# Design review: an antibody Fv against the HigA family addiction module antitoxin from Erwiniaceae

Target sequence: MNYPRKSPHPGRYIAEEMPELQLDKVTLAERLGISVDQLDSLINGCSDVTPTLAVKLAETIGSTPEMWMRLQQSYTASHS

Starting Fv, with the heavy and light chains each numbered sequentially: VH: EVQLVESGGGLVQPGGSLRLSCAASGYTFSDYAIHWVRQAPGKGLEWIGGISLLFGIIIFSPKFKGRFTISADTSKNTAYLQMNSLRAEDTAVYYCARRNDDDAWDYWGQGTLVTVSS VL: DIQMTQSPSSLSASVGDRVTITCRASSSSRFLKVHWYQQKPGKAPKLLIYSDTSLQSGVPSRFSGSRSGTDFTLTISSLQPEDFATYYCQQTTKGYTFGQGTKVEIK

Modelled complex:
Amino acid sequence: MNYPRKSPHPGRYIAEEMPELQLDKVTLAERLGISVDQLDSLINGCSDVTPTLAVKLAETIGSTPEMWMRLQQSYTASHS
Amino acid sequence: EVQLVESGGGLVQPGGSLRLSCAASGYTFSDYAIHWVRQAPGKGLEWIGGISLLFGIIIFSPKFKGRFTISADTSKNTAYLQMNSLRAEDTAVYYCARRNDDDAWDYWGQGTLVTVSS
Amino acid sequence: DIQMTQSPSSLSASVGDRVTITCRASSSSRFLKVHWYQQKPGKAPKLLIYSDTSLQSGVPSRFSGSRSGTDFTLTISSLQPEDFATYYCQQTTKGYTFGQGTKVEIK
Repeated sequence: MNYPRKSPHPGRYIAEEMPELQLDKVTLAERLGISVDQLDSLINGCSDVTPTLAVKLAETIGSTPEMWMRLQQSYTASHS
Repeated sequence: EVQLVESGGGLVQPGGSLRLSCAASGYTFSDYAIHWVRQAPGKGLEWIGGISLLFGIIIFSPKFKGRFTISADTSKNTAYLQMNSLRAEDTAVYYCARRNDDDAWDYWGQGTLVTVSS
Repeated sequence: DIQMTQSPSSLSASVGDRVTITCRASSSSRFLKVHWYQQKPGKAPKLLIYSDTSLQSGVPSRFSGSRSGTDFTLTISSLQPEDFATYYCQQTTKGYTFGQGTKVEIK
């Protein structure tokens, strides 16, 4: 039986990029302008990417703010 | 056909302000981001910032954050670049460009010249 | 932001020559991609190649792009009179930064 494919939370991509960019959580949280607890919530899929955060993610990790927002939209739509 | 037309350039004194317009047509304005870039005489291209209406996102090159602001009016299909505290080194041709889904800038305006001189 | 170092800054070539222009990104990213533009005097830039290797609609097939790691190359296989222009690479991964440009002149 095939289940509908669910979109990953954007936090999954954030966690995947940290070792590639050699960023620890403290440094990443500082660059994103959020607390380490807020970063943990984001990585664990417990909070949403906002437009403000998407800008910071693009500046820090890469891609575009719009791509980060599209990832969030896809996650939200597949988990409603 | 997609068109972007810049306007509002001209001569301005140091310390002055100027607002540039980028009028867009031929596509759904809110679906694509608009970016501003400038080119000083004989120099290369320098990214200033951009606006995406779909998500309400405005971004700037770190160099321009603070003195320049970007906005848009969807009822007029127009993006704006507000430039304040202008200096001689801001003299350049200013372009707007549309960013497509591949992040490439596929359509550009013709440019508008801003000259900052006493 | 990722900086793009473009080389050469200028070159002289004859019609029919193969021309190669390179850009190097200052850092790597899985999101790294580069676009190429042509600019003639007094005109706005025109998109040639997007996403490293993809040819923009309406651009002649003598233009091609390639990538090796953080090195990106624009190639004109047989230079034509209308190809004398300045060429810019642009990364759109961290910021939107351009190389300094390569002016291609008639020899």

Binding was never measured; every structure and outcome here is a computed prediction.

## 1. Heavy p.Phe55Ile/p.Asp101His

Heavy p.Phe55Ile/p.Asp101His scored far below the starting design, which remained the incumbent. Heavy Phe55, in CDR-H2, had rested against target helix residues Glu66, Met69, Arg70 and Gln73, while heavy Asp101, in CDR-H3, had formed a salt bridge with target Arg70. The mutant could not be placed reliably. Losing the broad aromatic face, the negative charge or both may have been responsible.

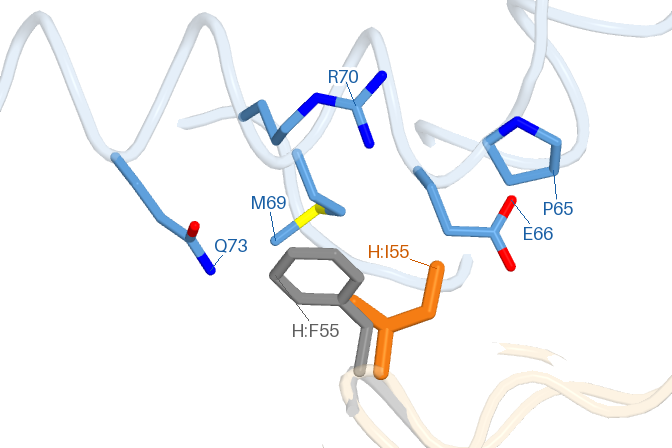
Heavy p.Phe55Ile beside target Glu66, Met69, Arg70 and Gln73, with the old side chain gray, the new one orange and the target's residues blue. Only one of the repeated predictions is pictured each time, with dashes for its possible hydrogen bonds; a bond that most other predictions lack is treated as absent in the text.

## 2. Heavy p.Phe55Tyr / light p.Ser29Val

Heavy p.Phe55Tyr / light p.Ser29Val was predicted to bind more weakly than the incumbent. Tyrosine added a hydroxyl to the ring lying against the target helix, and valine replaced a small polar CDR-L1 residue that had only grazed target Ile61. With no dependable structure for the mutant, the loss could not be assigned to either mutation.

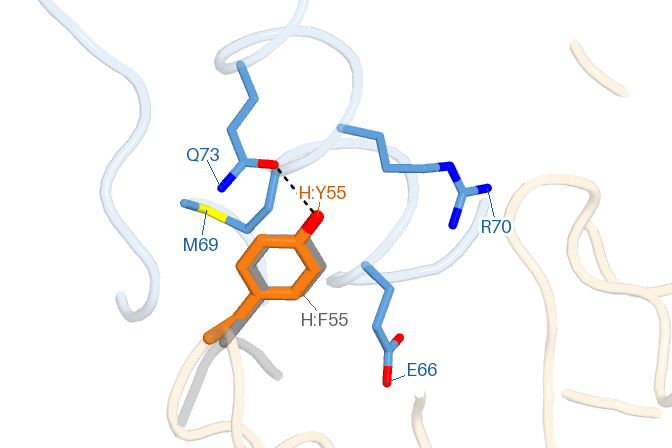
Heavy p.Phe55Tyr with target Glu66, Met69, Arg70 and Gln73.

## 3. Heavy p.Ile57Ser

Heavy p.Ile57Ser ranked about level with the incumbent and was not kept. The CDR-H2 isoleucine had covered target Pro51 and Pro65; with serine, the Fv shifted and this position met target Val55. Heavy Phe55 picked up all three of those nonpolar residues and left target Arg70. Heavy Ser52 stopped packing against target Glu66, and light Arg30 lost its salt bridge to target Glu17. The ring's new contacts may have offset these losses.

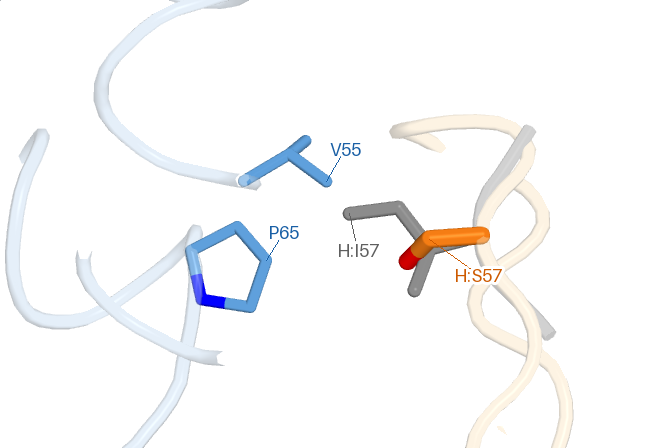
Heavy p.Ile57Ser near target Val55 and Pro65, with the old binder laid onto the new pose.

## 4. Heavy p.Phe55Trp / light p.Thr93His

A predicted gain made heavy p.Phe55Trp / light p.Thr93His the new incumbent. Heavy Trp55 kept target Glu66 and Met69 under a larger ring but gave up Arg70 and Gln73. In CDR-L3, light Thr93 had bonded backbone to backbone with target Ser63; histidine also hydrogen-bonded to that backbone and added packing against target Gly62.

The charges around target Arg70 rearranged too: heavy Asp103 took over the salt bridge, heavy Asp101 switched to a backbone hydrogen bond, and the like-charged heavy Arg99 came close. A snugger fit to the target loop may have helped, although neither mutation was tested alone.

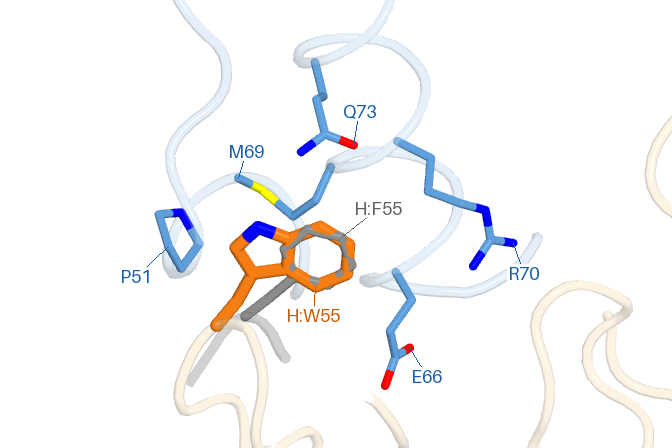
Heavy p.Phe55Trp among target Pro51, Glu66, Met69, Arg70 and Gln73.

## 5. Heavy p.Asp103Leu / light p.Gly95Leu

Heavy p.Asp103Leu / light p.Gly95Leu was predicted to destabilize the complex severely. The heavy mutation removed the carboxylate paired with target Arg70. The light mutation put a bulky side chain on a CDR-L3 glycine that had skimmed target Ser63. No trustworthy binding geometry emerged, so lost charge pairing and a strained loop both remained possible causes.

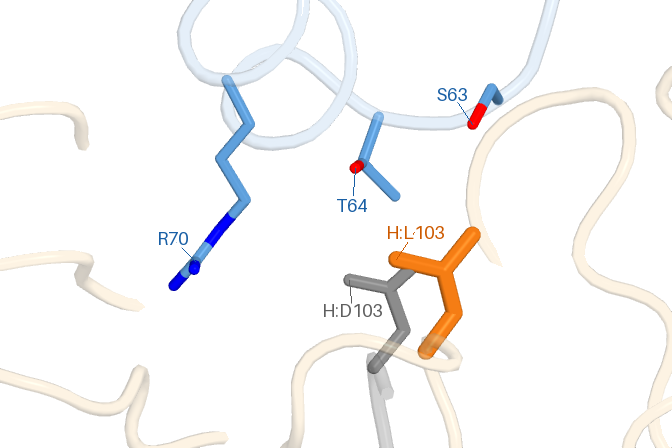
Heavy p.Asp103Leu near target Ser63, Thr64 and Arg70.

## 6. Light p.His93Leu

On its own, light p.His93Leu produced a large predicted loss. Histidine had lain against target Gly62 and hydrogen-bonded to the backbone of target Ser63, whereas the mutant's placement was uncertain. Threonine had supported a defined complex in the starting design, which suggested that this site suits a polar residue. Leucine's side chain cannot satisfy the backbone groups it would cover.

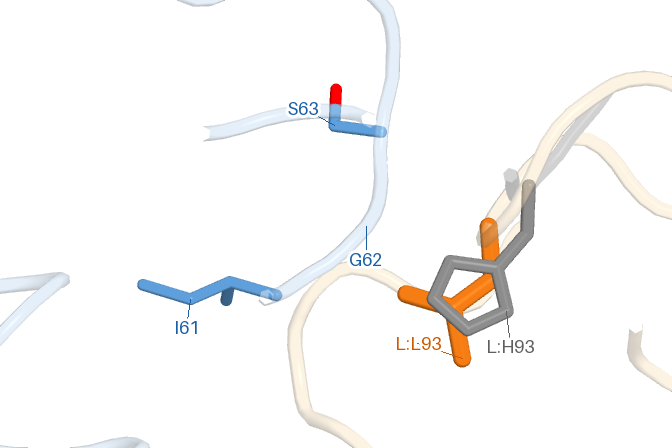
Light p.His93Leu beside target Ile61, Gly62 and Ser63.

## 7. Light p.Thr92Tyr/p.Gly95Pro

Light p.Thr92Tyr/p.Gly95Pro ranked lower than the incumbent. Despite its size, light Tyr92 stayed as marginal to target Ser63 and Thr64 as threonine had been, and light Pro95 made no lasting contact. Light His93 and Tyr96 gained packing against this target loop, but light Lys94 lost its backbone hydrogen bond to target Ser63. Either the rigid proline or the bulky tyrosine may have distorted CDR-L3.

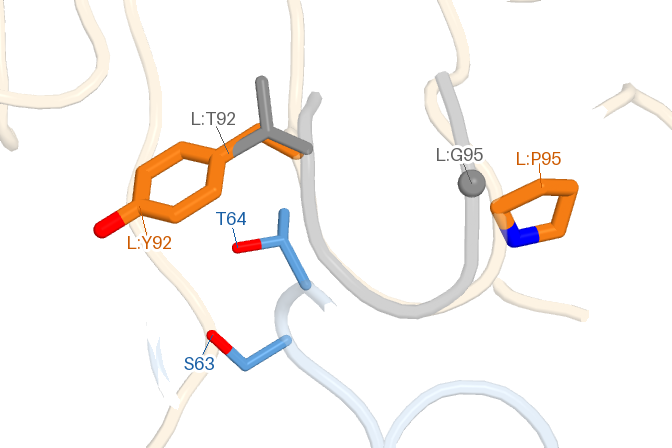
Light p.Thr92Tyr/p.Gly95Pro with target Ser63 and Thr64.

## 8. Heavy p.Asp101Glu/p.Asp103Leu

The heavy p.Asp101Glu/p.Asp103Leu mutant scored below the incumbent. Heavy Glu101 kept the negative charge but only brushed target Arg70, losing the backbone hydrogen bond. Heavy Leu103 traded the salt bridge with that arginine for packing against target Thr64. Both mutations thus loosened the hold of CDR-H3 on the same residue, a plausible reason for the result.

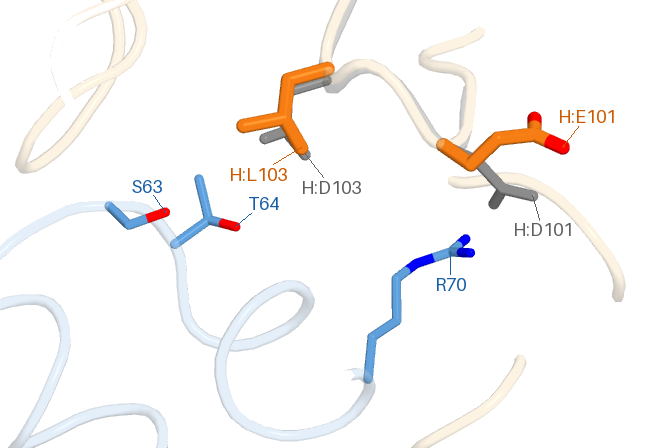
Heavy p.Asp101Glu/p.Asp103Leu with target Ser63, Thr64 and Arg70.

## 9. Heavy p.Arg99Lys / light p.Arg30Trp

Predicted binding was essentially unchanged by heavy p.Arg99Lys / light p.Arg30Trp, and the incumbent stood. In CDR-H3, lysine preserved the salt bridge to target Glu66, with less packing and without the close approach to target Arg70. In CDR-L1, light Arg30 had contacted target Tyr13 and paired with Glu16 and Glu17; tryptophan hardly reached Glu17. Heavy Asp103 gained a hydrogen bond and packing with target Thr64 but neared the like-charged Glu66. Reduced repulsion at target Arg70 and the new contacts may have balanced the lost salt bridges.

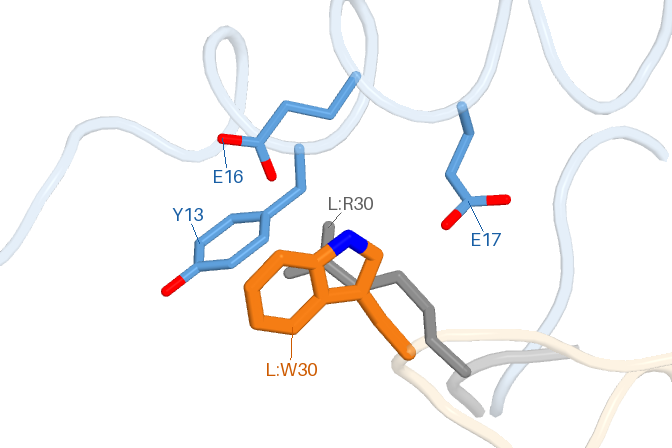
Light p.Arg30Trp near target Tyr13, Glu16 and Glu17.

## 10. Heavy p.Asp103Asn / light p.Lys94Leu

Heavy p.Asp103Asn / light p.Lys94Leu ranked far lower than the incumbent. Asparagine retained the shape of aspartate without the charge that had paired with target Arg70. Light Lys94 had stretched along target Ile61 and Gly62, hydrogen-bonding to the backbones of target Thr60 and Ser63, and leucine lacked its reach and polar tip. The complex was too uncertain to show which change mattered more.

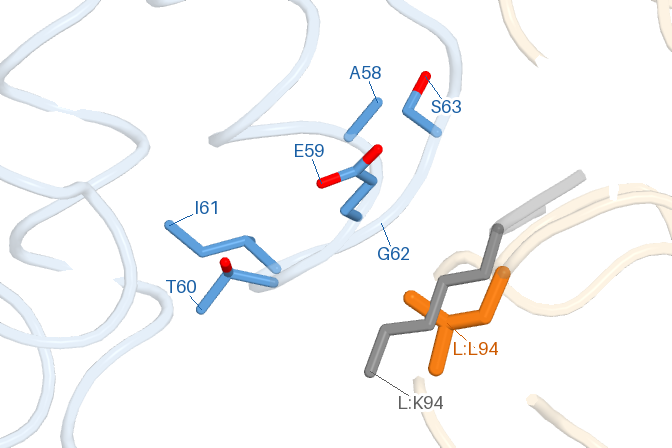
Light p.Lys94Leu beside target residues Ala58 through Ser63.

## 11. Heavy p.Trp55Tyr / light p.Lys94Gly

Weaker binding was predicted for heavy p.Trp55Tyr / light p.Lys94Gly. Heavy Tyr55 still covered target Glu66 and Met69 and added Arg70. Light Gly94 kept the backbone bond to target Ser63 but lost the contacts with Thr60, Ile61 and Gly62, while light His93 moved its hydrogen bond from the backbone of target Ser63 to that of Ile61. The contacts pointed toward the missing lysine, though tyrosine at heavy 55 had now appeared in two lower-ranked mutants.

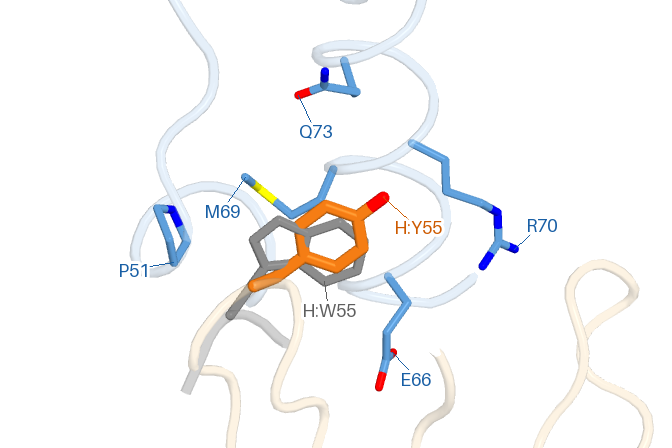
Heavy p.Trp55Tyr among target Pro51, Glu66, Met69, Arg70 and Gln73.

## 12. Light p.Phe31Leu/p.Lys94Asn

Light p.Phe31Leu/p.Lys94Asn brought a large predicted loss. Light Phe31, in CDR-L1, had spanned target Glu17, Ile61, Gly62, Ser63, Met67 and Trp68, overlapping the stretch held by light Lys94. Both replacements were smaller, and the Fv found no reliable position. Trimming two supports of the same target loop may have been too much, but their separate costs were unresolved.

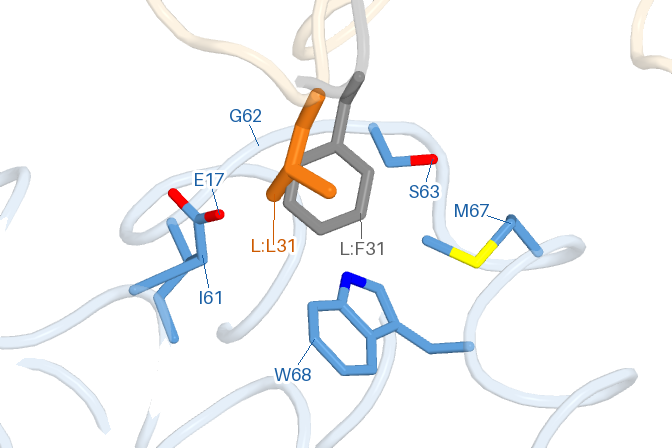
Light p.Phe31Leu with target Glu17, Ile61, Gly62, Ser63, Met67 and Trp68.

## 13. Light p.Thr92Ser

Light p.Thr92Ser scored above the incumbent and replaced it. Serine, a methyl group smaller, made the same glancing contact with target Ser63 and Thr64. Elsewhere, heavy Asp103 settled against target Thr64 and lost its salt bridge to Arg70. The gain belonged to this single mutation, but the contacts did not explain it.

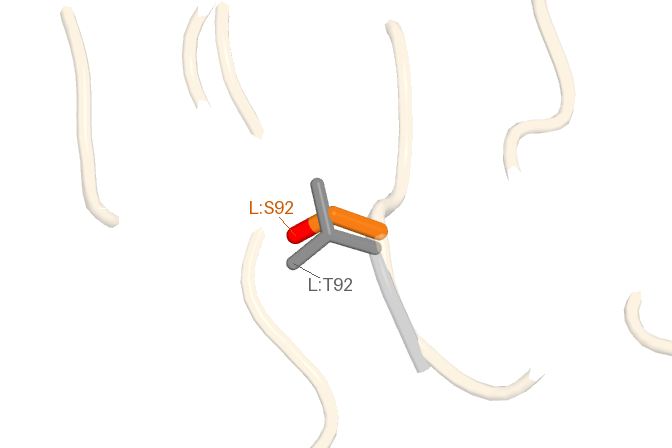
Light p.Thr92Ser, with no target residue close enough to be drawn.

## 14. Light p.Tyr96Phe

Light p.Tyr96Phe was predicted to destabilize the complex. Without its hydroxyl, the CDR-L3 ring sat more firmly against target Thr64, and light Phe31 gained contact with target Trp68. The hydrogen bond from light His93 to target Ser63 became a backbone-to-backbone one, and heavy Arg99 lost its packing against target Glu66 and its proximity to Arg70. The hydroxyl may have helped to position neighboring residues; closer packing alone was not enough.

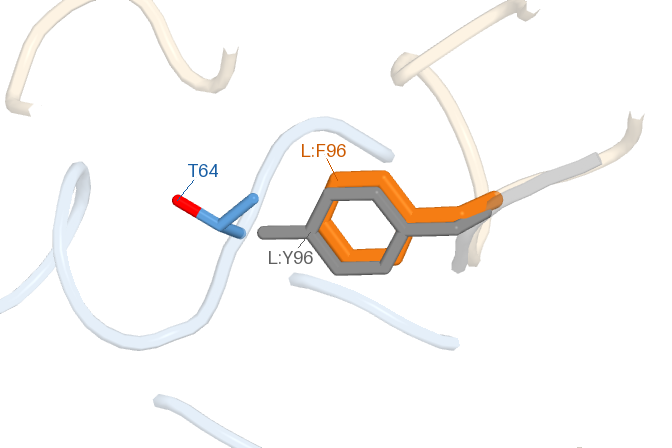
Light p.Tyr96Phe beside target Thr64.

## 15. Light p.Gly95Arg

The light p.Gly95Arg mutant scored far below the incumbent. Arginine made only faint contact with target Glu59 and Ser63, forming no salt bridge, and heavy Ile59 came away from target Val55. Leucine and proline here had also accompanied losses, but this mutant isolated the position. CDR-L3 probably depended on glycine's small size or backbone freedom.

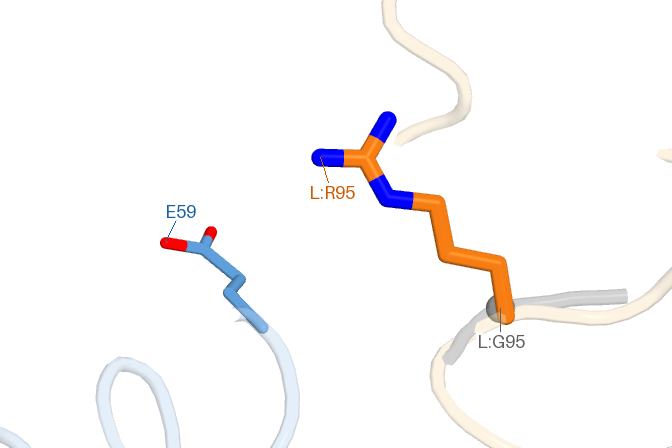
Light p.Gly95Arg near target Glu59.

## 16. Heavy p.Arg99Leu / light p.Phe31Leu

Heavy p.Arg99Leu / light p.Phe31Leu was predicted to bind more tightly and became the incumbent. Heavy Leu99 stayed against target Glu66, shedding both that salt bridge and the positive charge near target Arg70. Light Leu31 retained target Glu17, Ile61 and Gly62 but released Ser63 and Met67. Heavy Asp103 regained its salt bridge to target Arg70, light Tyr96 closed onto target Thr64, and heavy Ile59 left target Val55.

Relieving repulsion at target Arg70 may have outweighed the lost contacts, although neither mutation was isolated. Since light Leu31 was tolerated here, the loss in mutant 12 more likely involved light Asn94 or that particular pairing.

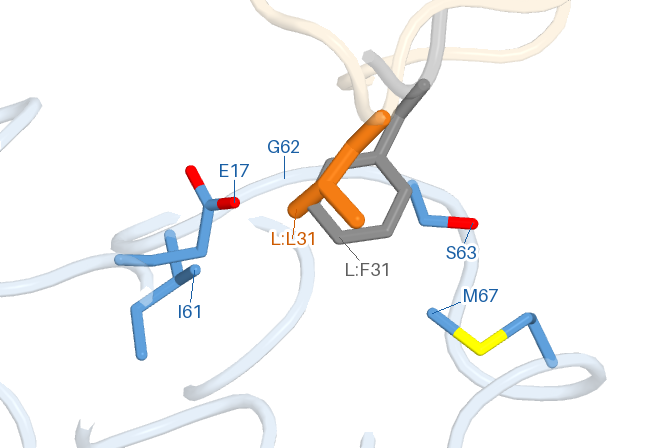
Light p.Phe31Leu with target Glu17, Ile61, Gly62, Ser63 and Met67.

## 17. Light p.His93Asn

Light p.His93Asn roughly tied with the incumbent and was not carried forward. Asparagine preserved the hydrogen bond to the backbone of target Ser63 but lost the packing against Gly62, while light Lys94 gained a bond to the backbone of target Thr60. Set beside the leucine result, this suggested that hydrogen bonding mattered more at light 93 than the ring did.

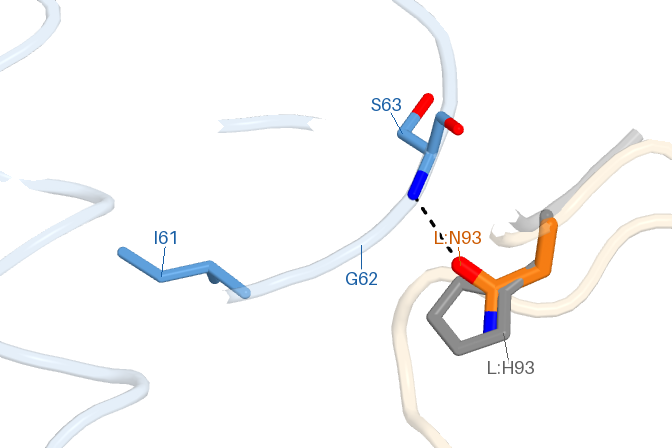
Light p.His93Asn beside target Ile61, Gly62 and Ser63.

## The final design

Mutant 16 was the best overall and ranked far higher than the start, with a confidently predicted interface. It carried heavy p.Phe55Trp/p.Arg99Leu and light p.Phe31Leu/p.Thr92Ser/p.Thr93His.

Final sequence: VH: EVQLVESGGGLVQPGGSLRLSCAASGYTFSDYAIHWVRQAPGKGLEWIGGISLLWGIIIFSPKFKGRFTISADTSKNTAYLQMNSLRAEDTAVYYCARLNDDDAWDYWGQGTLVTVSS VL: DIQMTQSPSSLSASVGDRVTITCRASSSSRLLKVHWYQQKPGKAPKLLIYSDTSLQSGVPSRFSGSRSGTDFTLTISSLQPEDFATYYCQQSHKGYTFGQGTKVEIK

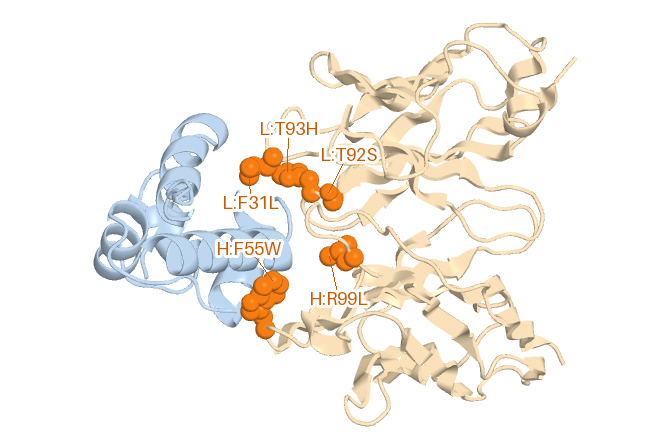
The whole final complex, with the target pale blue, the binder pale orange and the side chains that differ from the start as orange spheres.

## What this target wants from a binder

At the target's Gly62–Thr64 loop, the predictions favored a CDR-L3 that hydrogen-bonded to the backbone: histidine or asparagine at light 93 and lysine at light 94, although the lysine was only ever replaced alongside another mutation. Around them, the preferred residues were light Ser92, Gly95 and Tyr96.

Along the target helix from Pro65 to Arg70, they favored tryptophan at heavy 55, an uncharged leucine at heavy 99, and aspartates at heavy 101 and 103 facing target Arg70. These preferences all came from paired mutations. Heavy Ile57 and Ile59 supplied nonpolar packing against target Pro65, though serine was tolerated at heavy 57. In CDR-L1, the best design paired light Arg30 with target Glu16 and Glu17 and kept a hydrophobic residue at light 31 against target Ile61.

The predictions argued most clearly against leucine at light 93 and arginine at light 95, and also against phenylalanine at light 96. Every mutant that replaced light Lys94 or Gly95, or removed the charge at heavy 103, ranked lower.